Engineer: The target is a PadR family transcriptional regulator: MVPGQSQALANLRRGVVEHCILASLRSGERYGFDIARDLEGTLLASAGTLYPLLSRLRKTGLVASSWQESTEGPPRRYYRLTDDGEAALQAFESAWVPFRDAVDAALSDHPTPIDHSTVDHQEEPS

The starting minibinder is: MSESEEILDSLNEYLEFILNEDFPDDLSDYREKVADFMLKHKDNPKAKKYAKRGLEFSEERVKKLKKEPESEDRKLKIAYYEYLVEKYKKILGQ

Predicted complex (target, then binder):
């Protein structure tokens, strides 16, 4: 991979995941651990990748947080979508469909090779 | 090594992360879960080692928060870290 391309790909993935975090907050404020649990195994490799993203979203004003009392334990930190965060999410959504369609088209035009070894094509056409 | 010790070892790489001063409060829910796990395994020497570092961090966090302007958020943050202080003290037998 050419230097710089790896960083650009990482930045693209981060932006997608960040907007999924914003989307998860549309239904109301959420406890950070619950966000991590819902996204882990799909878009996040681990909780360790979530919290830097939440911190960045908070520092850029797209997400806000507050501490709230809990009936069964210590106060806990909840995150919520800000007006700027909703606007960013809407902008992302309007750009996402044509971007997704372009990527899907490119992948359809250049599919993964069937395998790196001999393939018996007679099983598939029958 | 037991399953619990493997889990404690994997948490070791997060210790520097959860003591990070750049976003100390964003990791609060993770700190609570780690503290709960350490208490569950308090007889393990690794749990006491982590609890000692967690205690020092949490006490220092309370000191820093007390220097900030009063607010409802500040009050709740202090209550949170004082809860962690007490939990780490239980792990350490203090």
């Amino acid at each position: 991979m050419v230097p710089g391309q790896s960083q650009a790909l990482a930045n693209l993935r981060r932006g997608v995941v960040e907007h999924c975090i914003l989307a998860s907050l549309r239904s109301g404020e959420r406890y950070g651990f619950d966000i991590a649990r819902d996204l882990e195994g799909t878009l996040l490799a681990s909780a360790g990748t979530l919290y830097p993203l939440l911190s960045r979203l908070r520092k850029t004003g797209l997400v806000a947080s507050s501490w709230q009392e809990s009936t069964e334990g210590p106060p806990r930190r909840y995150y919520r979508l800000t007006d700027d965060g909703e606007a960013a999410l809407q902008a992302f959504e309007s750009a996402w469909v044509p971007f997704r369609d372009a990527v899907d088209a490119a992948l359809s035009d250049h599919p993964t090779p069937i395998d790196h070894s001999t393939v018996d094509h007679q099983e598939e056409p029958s | 090594m037991s399953e619990s010790e493997e889990i404690l070892d994997s948490l070791n790489e997060y210790l520097e992360f959860i003591l990070n001063e750049d976003f100390p409060d964003d990791l609060s829910d993770y700190r609570e879960k780690v503290a709960d796990f350490m208490l569950k395994h308090k007889d393990n020497p690794k749990a006491k080692k982590y609890a000692k570092r967690g205690l020092e961090f949490s006490e220092e966090r309370v000191k820093k928060l007390k220097k900030e302007p009063e607010s409802e958020d500040r009050k709740l943050k202090i209550a949170y870290y004082e809860y962690l202080v007490e939990k780490y003290k239980k792990i350490l037998g203090q």

How does it sit?

Analyst: Binder helix 2 lies against the target's F33, Y51, S55 and nearby arginines. Helix 4 covers the target's strand residue W67 and loop residues P74 and P75, while helix 1 reaches target G48 and P52. Every structure here, and every rise, fall or lack of change in binding, is a computed estimate, not a measurement.

Engineer: With that as the reference, what does D22N/D25Q do? Binder D22 grazes target K59, while D25 touches target W67 and hydrogen-bonds to R77 through backbone.

Analyst: Computed binding goes down sharply, leaving no reliable pose. Both replacements remove negative charge near basic target residues, which may be the cost.

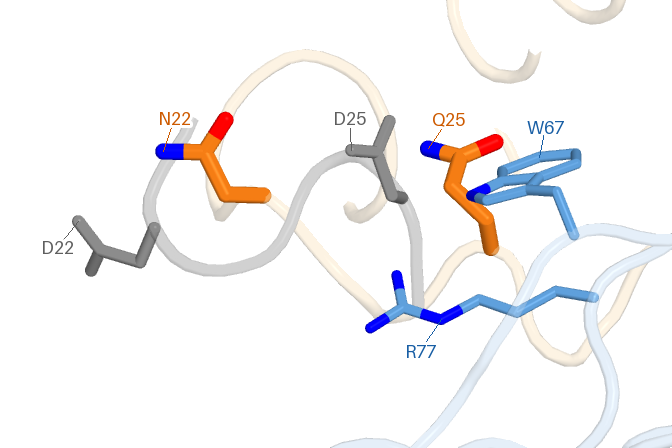
D22N/D25Q near target W67 and R77, with old side chains gray, new ones orange and target residues blue. Each close-up shows one of several predicted models, with close polar atoms joined by dashes; only those that persist from model to model count as bonds in the text.

Engineer: And D25V/A79N? Besides D25, this changes binder A79, which rests on target P75.

Analyst: A large predicted loss, with no dependable placement. Valine may suit the start of helix 2 less well than aspartate, or polar asparagine may fit poorly against the proline.

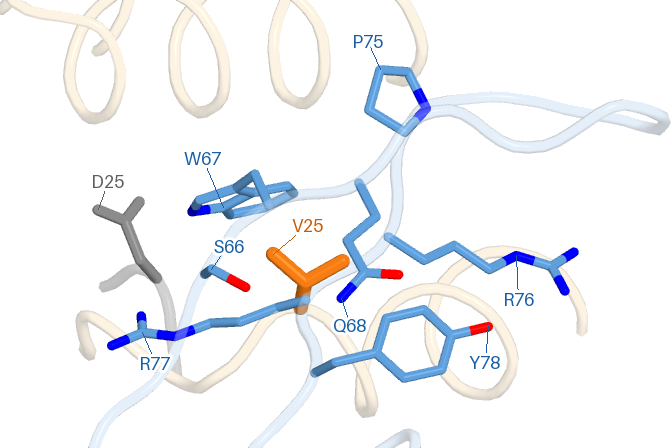
D25V beside target W67, R76 and R77.

Engineer: In helix 4, D73 hydrogen-bonds to the target's W67 backbone, and L76 contacts target W67, Q68, E69 and P75. What about D73F/L76T?

Analyst: Predicted binding is greatly reduced, and the pose is uncertain. Phenylalanine cannot make that hydrogen bond, and threonine offers less nonpolar surface; either could matter.

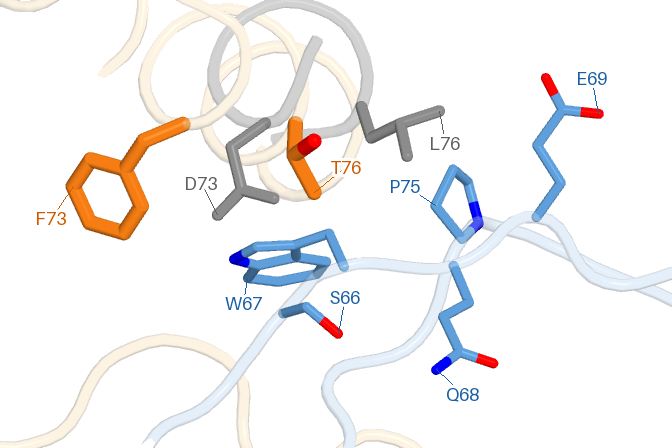
D73F/L76T beside target W67, Q68, E69 and P75.

Engineer: How does D26M/S28F fare? D26 forms salt bridges with target R58 and R77 and hydrogen bonds with S55 and Y79; binder S28 touches target W67.

Analyst: It is predicted to bind far more weakly, without a clear pose. Methionine cannot sustain that charged network, and phenylalanine may crowd the tryptophan.

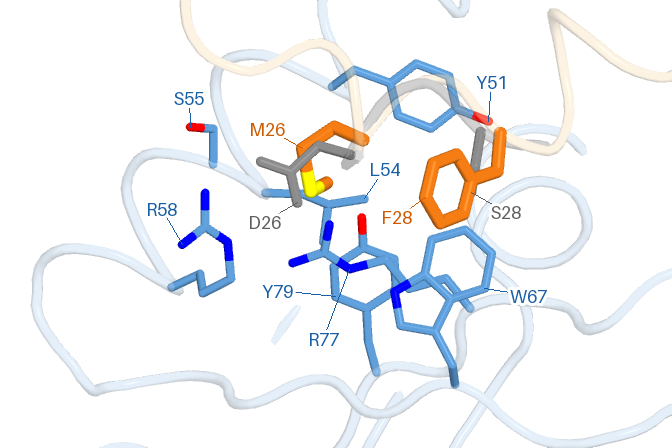
D26M/S28F among target S55, R58, W67, R77 and Y79.

Engineer: Take D29M/Y83K. D29 nestles against target Y31, G32, F33 and Y51, hydrogen-bonding to Y51 and the F33 backbone. Binder Y83 lies on target P74.

Analyst: Computed binding goes down steeply, and no trustworthy complex emerges. The variant gives up both a good acceptor for the target's backbone and a ring against proline, so the cause is ambiguous.

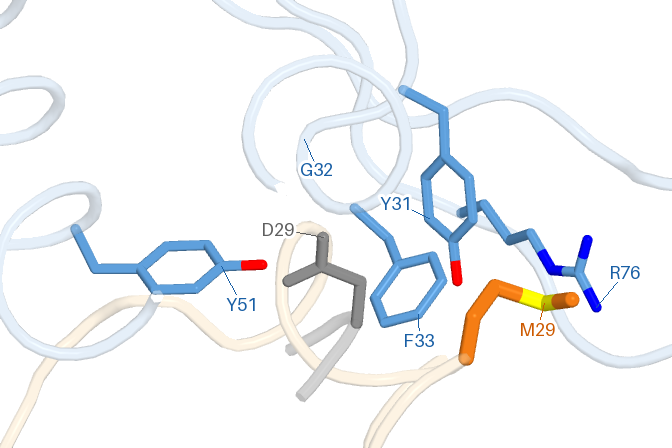
D29M beside target Y31, G32, F33 and Y51.

Engineer: What if D29M comes with D73E, lengthening the acid that bonds to the target's W67 backbone?

Analyst: The predicted loss is again large, and the pose unresolved. The shared methionine makes binder position 29 the likelier cause.

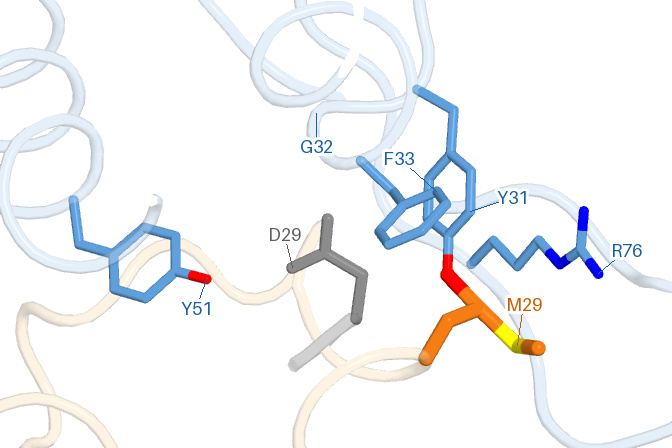
D29M with target G32, F33, Y51 and R76.

Engineer: Y14F/L76F puts phenylalanine in place of the tyrosine on target G48 and the leucine between target W67 and P75. What follows?

Analyst: Predicted binding is much reduced, with no convincing pose. A rigid ring may not fit the leucine's space, though the missing tyrosine hydroxyl could also count.

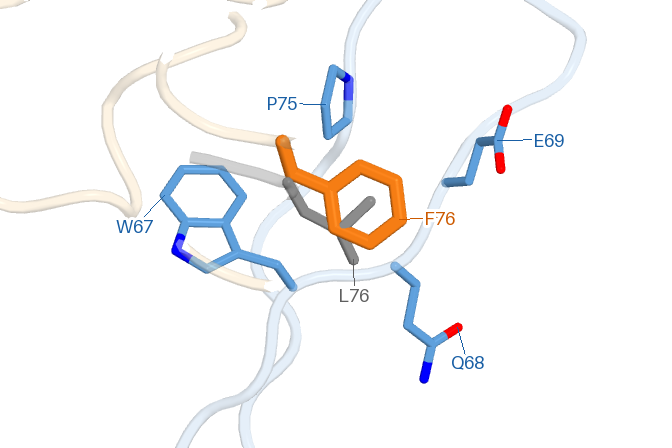
L76F against target W67, Q68, E69 and P75.

Engineer: D26E/K77D lengthens the acid facing the target's arginines and replaces binder K77, which leans on target W67. How does that compare?

Analyst: It is predicted to bind much more weakly, and its placement is unclear. Charge alone may not suffice at binder position 26, or short aspartate may lose the lysine's tryptophan contact.

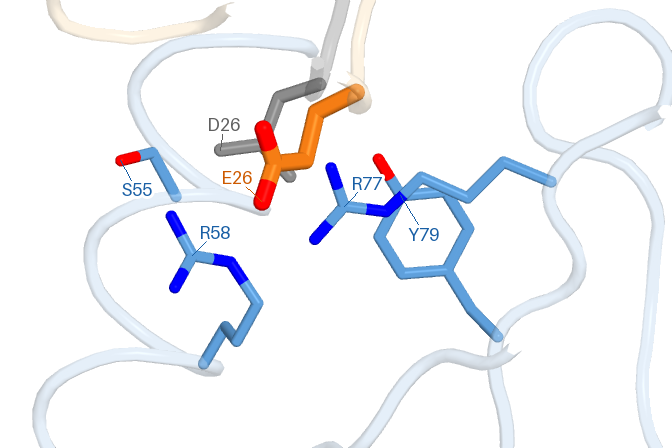
D26E facing target S55, R58, R77 and Y79.

Engineer: And E32Q/Y83G? Both original residues touch target P74, and E32 forms a salt bridge with target R76.

Analyst: Computed binding goes far down, with no settled pose. Glutamine forfeits the charge pairing, while glycine removes the ring and may loosen helix 4.

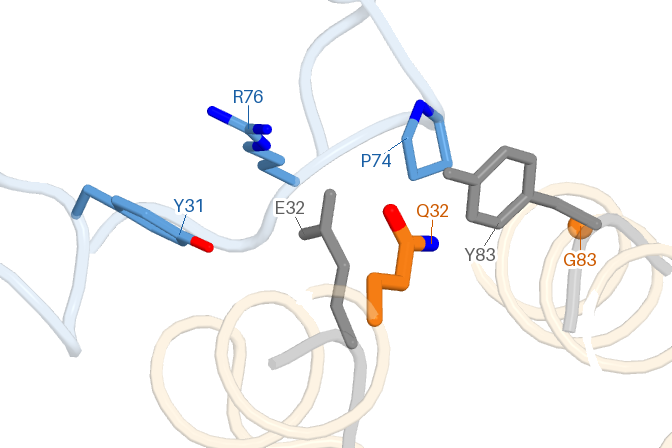
E32Q/Y83G near target Y31, P74 and R76.

Engineer: What about D29F/K33N? Both original residues contact target F33, and binder K33 sits near the like-charged target R76.

Analyst: The predicted loss is large, and no pose is credible. Despite the aromatic surroundings, binder position 29 probably needs hydrogen-bonding ability, which phenylalanine lacks.

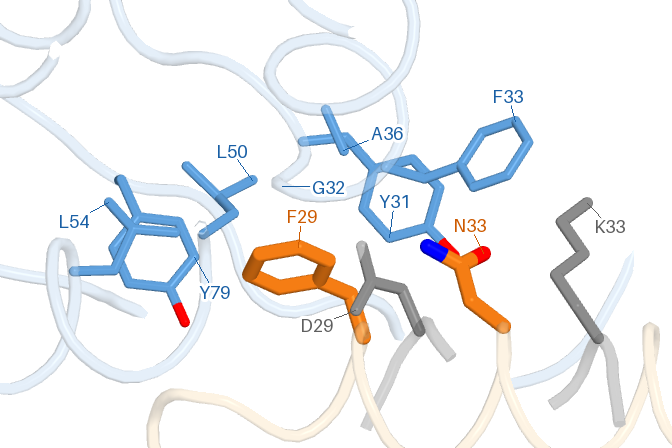
D29F/K33N near target Y31, G32 and F33.

Engineer: D26S/K77S puts serines where the binder meets target R58, R77 and W67. What happens?

Analyst: Predicted binding is heavily reduced, leaving the pose in doubt. Serine cannot form salt bridges, and the repeated losses suggest that binder position 26 needs aspartate, although it never changes alone.

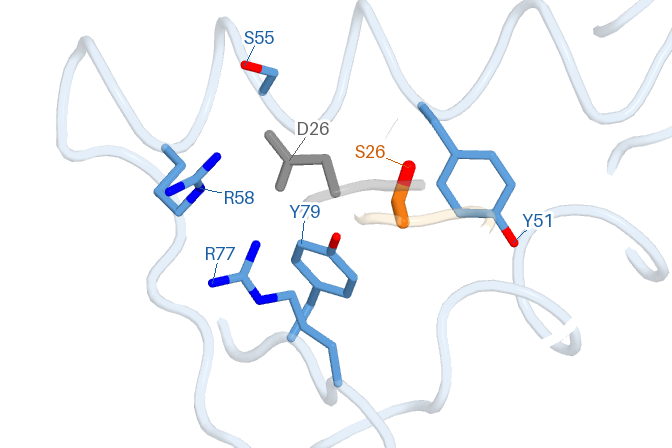
D26S near target S55, R58, R77 and Y79.

Engineer: How about D25H/D29N, replacing the aspartate by target W67 and R77 and the one bonded to target F33 and Y51?

Analyst: Computed binding goes down a long way, without a reliable pose. Asparagine nearly matches aspartate in shape, so charge may matter at binder position 29, but the histidine could equally be responsible.

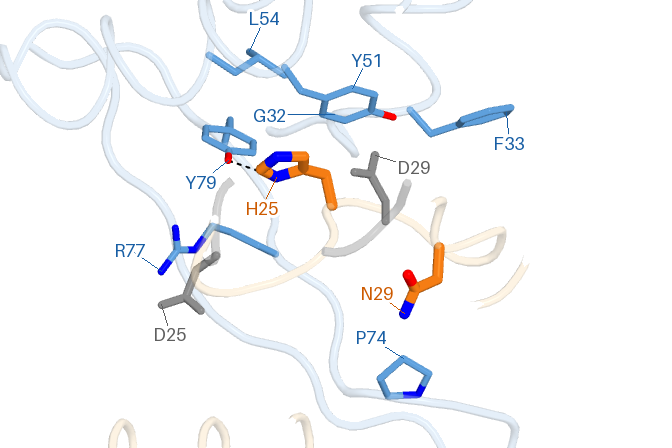
D25H/D29N near target F33, Y51 and R77.

Engineer: Consider L27I/D73E. Binder L27 lies against target Y51, and D73 holds the target's W67 backbone.

Analyst: Predicted binding is essentially unchanged, so the reference stays. I27 still meets target Y51; E73 touches target W67 but loses the hydrogen bond. Binder F17 picks up target Y51 and D29 bonds to the target's G32 backbone, while Y80 leaves target P75. These shifts may cancel. Tolerance of D73E also points to D29M as the cause of their joint loss.

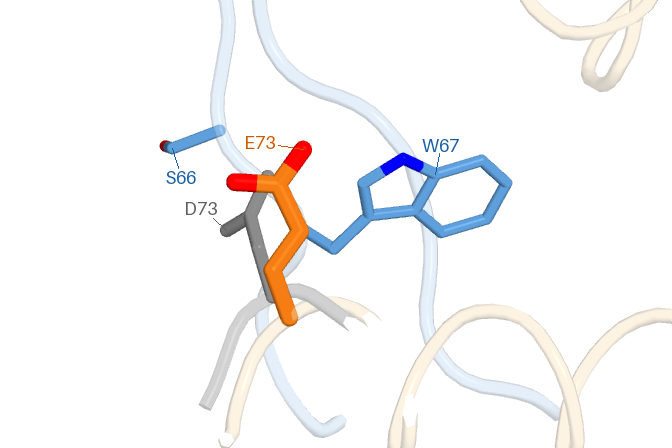
D73E beside target S66 and W67.

Engineer: E32R/A79M reverses the charge paired with target R76 and enlarges the residue on target P75. What is the outcome?

Analyst: A large predicted loss, with no well-defined complex. Arginine facing arginine probably repels, and methionine may be too bulky.

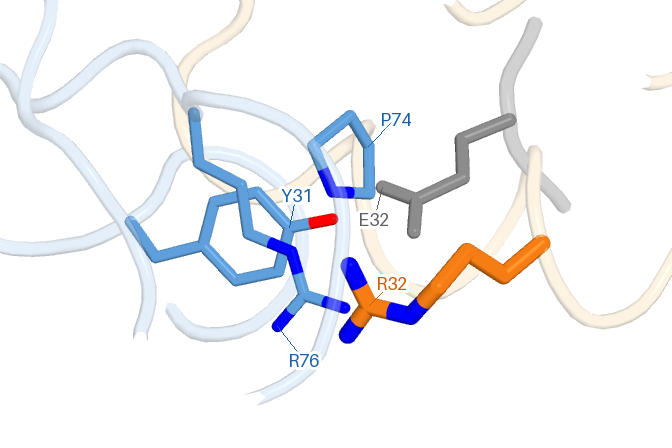
E32R near target Y31, P74 and R76.

Engineer: And S28T/L76A, where both original residues touch target W67?

Analyst: This variant is predicted to bind far more weakly, with an uncertain pose. Threonine may crowd the ring, but losses with alanine, threonine and phenylalanine at binder position 76 suggest that leucine's shape matters.

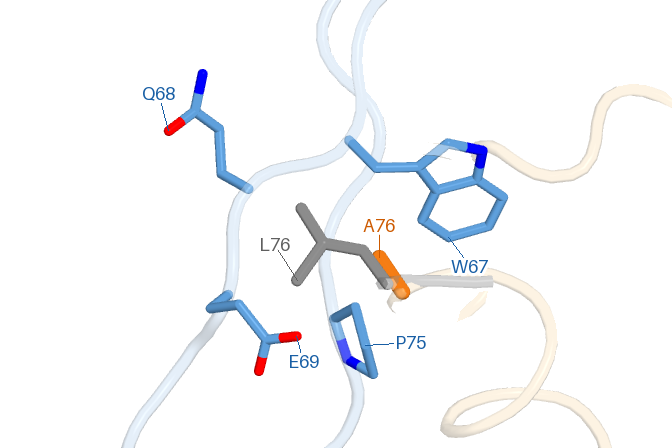
L76A beside target W67, Q68, E69 and P75.

Engineer: What does D29H/Y80K do? Alongside the aspartate at target F33, it replaces the tyrosine spanning target W67, P74 and P75.

Analyst: Predicted binding is severely reduced, and the pose cannot be trusted. Histidine probably cannot reproduce the aspartate's hydrogen bonds, and lysine lacks a flat face for the tryptophan and prolines.

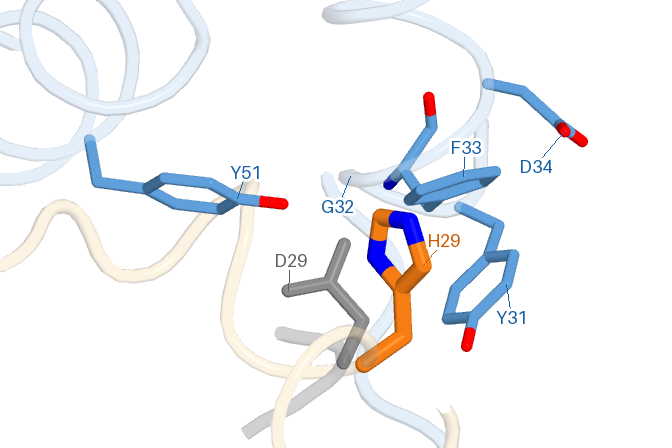
D29H near target Y31, G32, F33 and Y51.

Engineer: How does K33H/K77E compare? Binder K33 touches target F33 near R76, and binder K77 rests on target W67.

Analyst: Computed binding goes up, and this becomes the reference. H33 keeps the contact with target F33 and hydrogen-bonds to target Y31, while E77 both touches and hydrogen-bonds to target W67. Those bonds and less repulsion from target R76 may explain the gain, though neither replacement is isolated. It comes despite D25 leaving target W67, and D26 losing its salt bridge to target R77 and backbone bond to Y79.

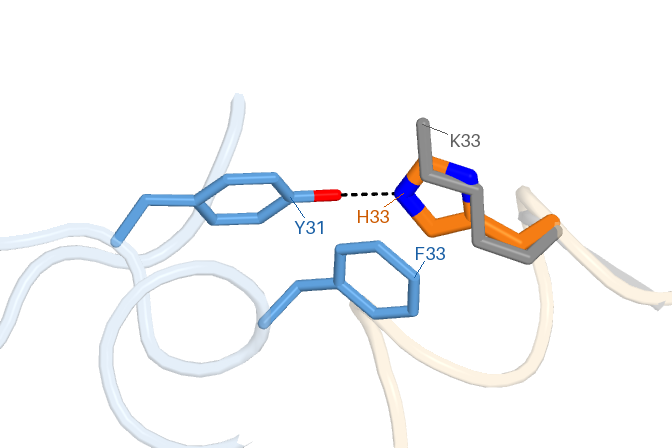
K33H beside target Y31 and F33.

Engineer: On that reference, what about P24L/Y80H? Binder P24 has no lasting target contact, while Y80 covers target W67, P74 and P75.

Analyst: Predicted binding is improved, and both replacements carry forward. L24 also makes no lasting contact; H80 stays on target W67 and hydrogen-bonds to the P75 backbone. Binder Y14 gains a bond to the target's G48 backbone and D22 a salt bridge to target K59, while F23 leaves target S55 and Y30 leaves target A47. Histidine may suit this spot by combining a ring with a well-placed polar group, but leucine could contribute by reshaping the start of helix 2.

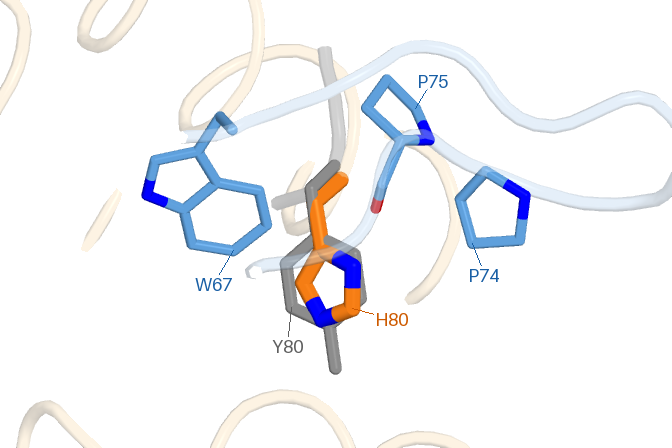
Y80H beside target W67, P74 and P75.

Engineer: Which design is best overall?

Analyst: P24L/K33H/K77E/Y80H, with a large predicted gain over the start and a confidently modelled interface: MSESEEILDSLNEYLEFILNEDFLDDLSDYREHVADFMLKHKDNPKAKKYAKRGLEFSEERVKKLKKEPESEDRKLEIAHYEYLVEKYKKILGQ

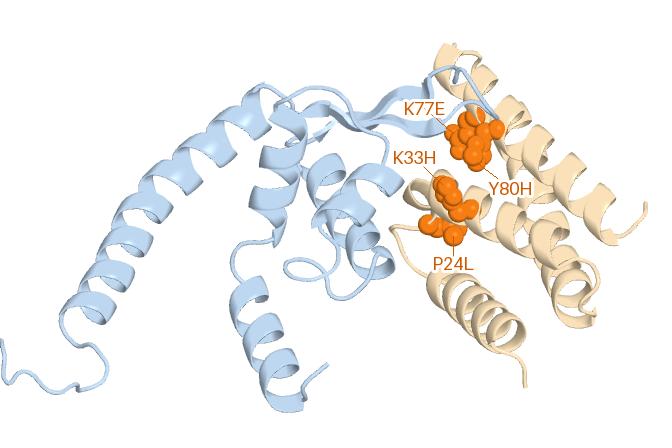
The final complex, with the target pale blue, the binder pale orange and side chains that differ from the start as orange spheres.

Engineer: What does this target want from a binder?

Analyst: The predictions favor acids on helix 2: D26 for target R58 and Y79, D29 for target Y51 and the G32 and F33 backbone, and E32 for target R76. They also favor keeping D22 and D25, near target K59 and R77.

On helix 4, they favor leucine at 76, small alanine at 79 and tyrosine at 83 against the target's W67 and proline loop. Histidines at binder positions 33 and 80 supply hydrogen bonds, E77 rests on target W67, and positions 27 and 73 tolerate conservative changes.

They argue against replacing D26 or D29, even with close relatives, resizing L76, or facing target R76 with positive charge. Since the replacements all come in pairs, each single-position preference remains an inference.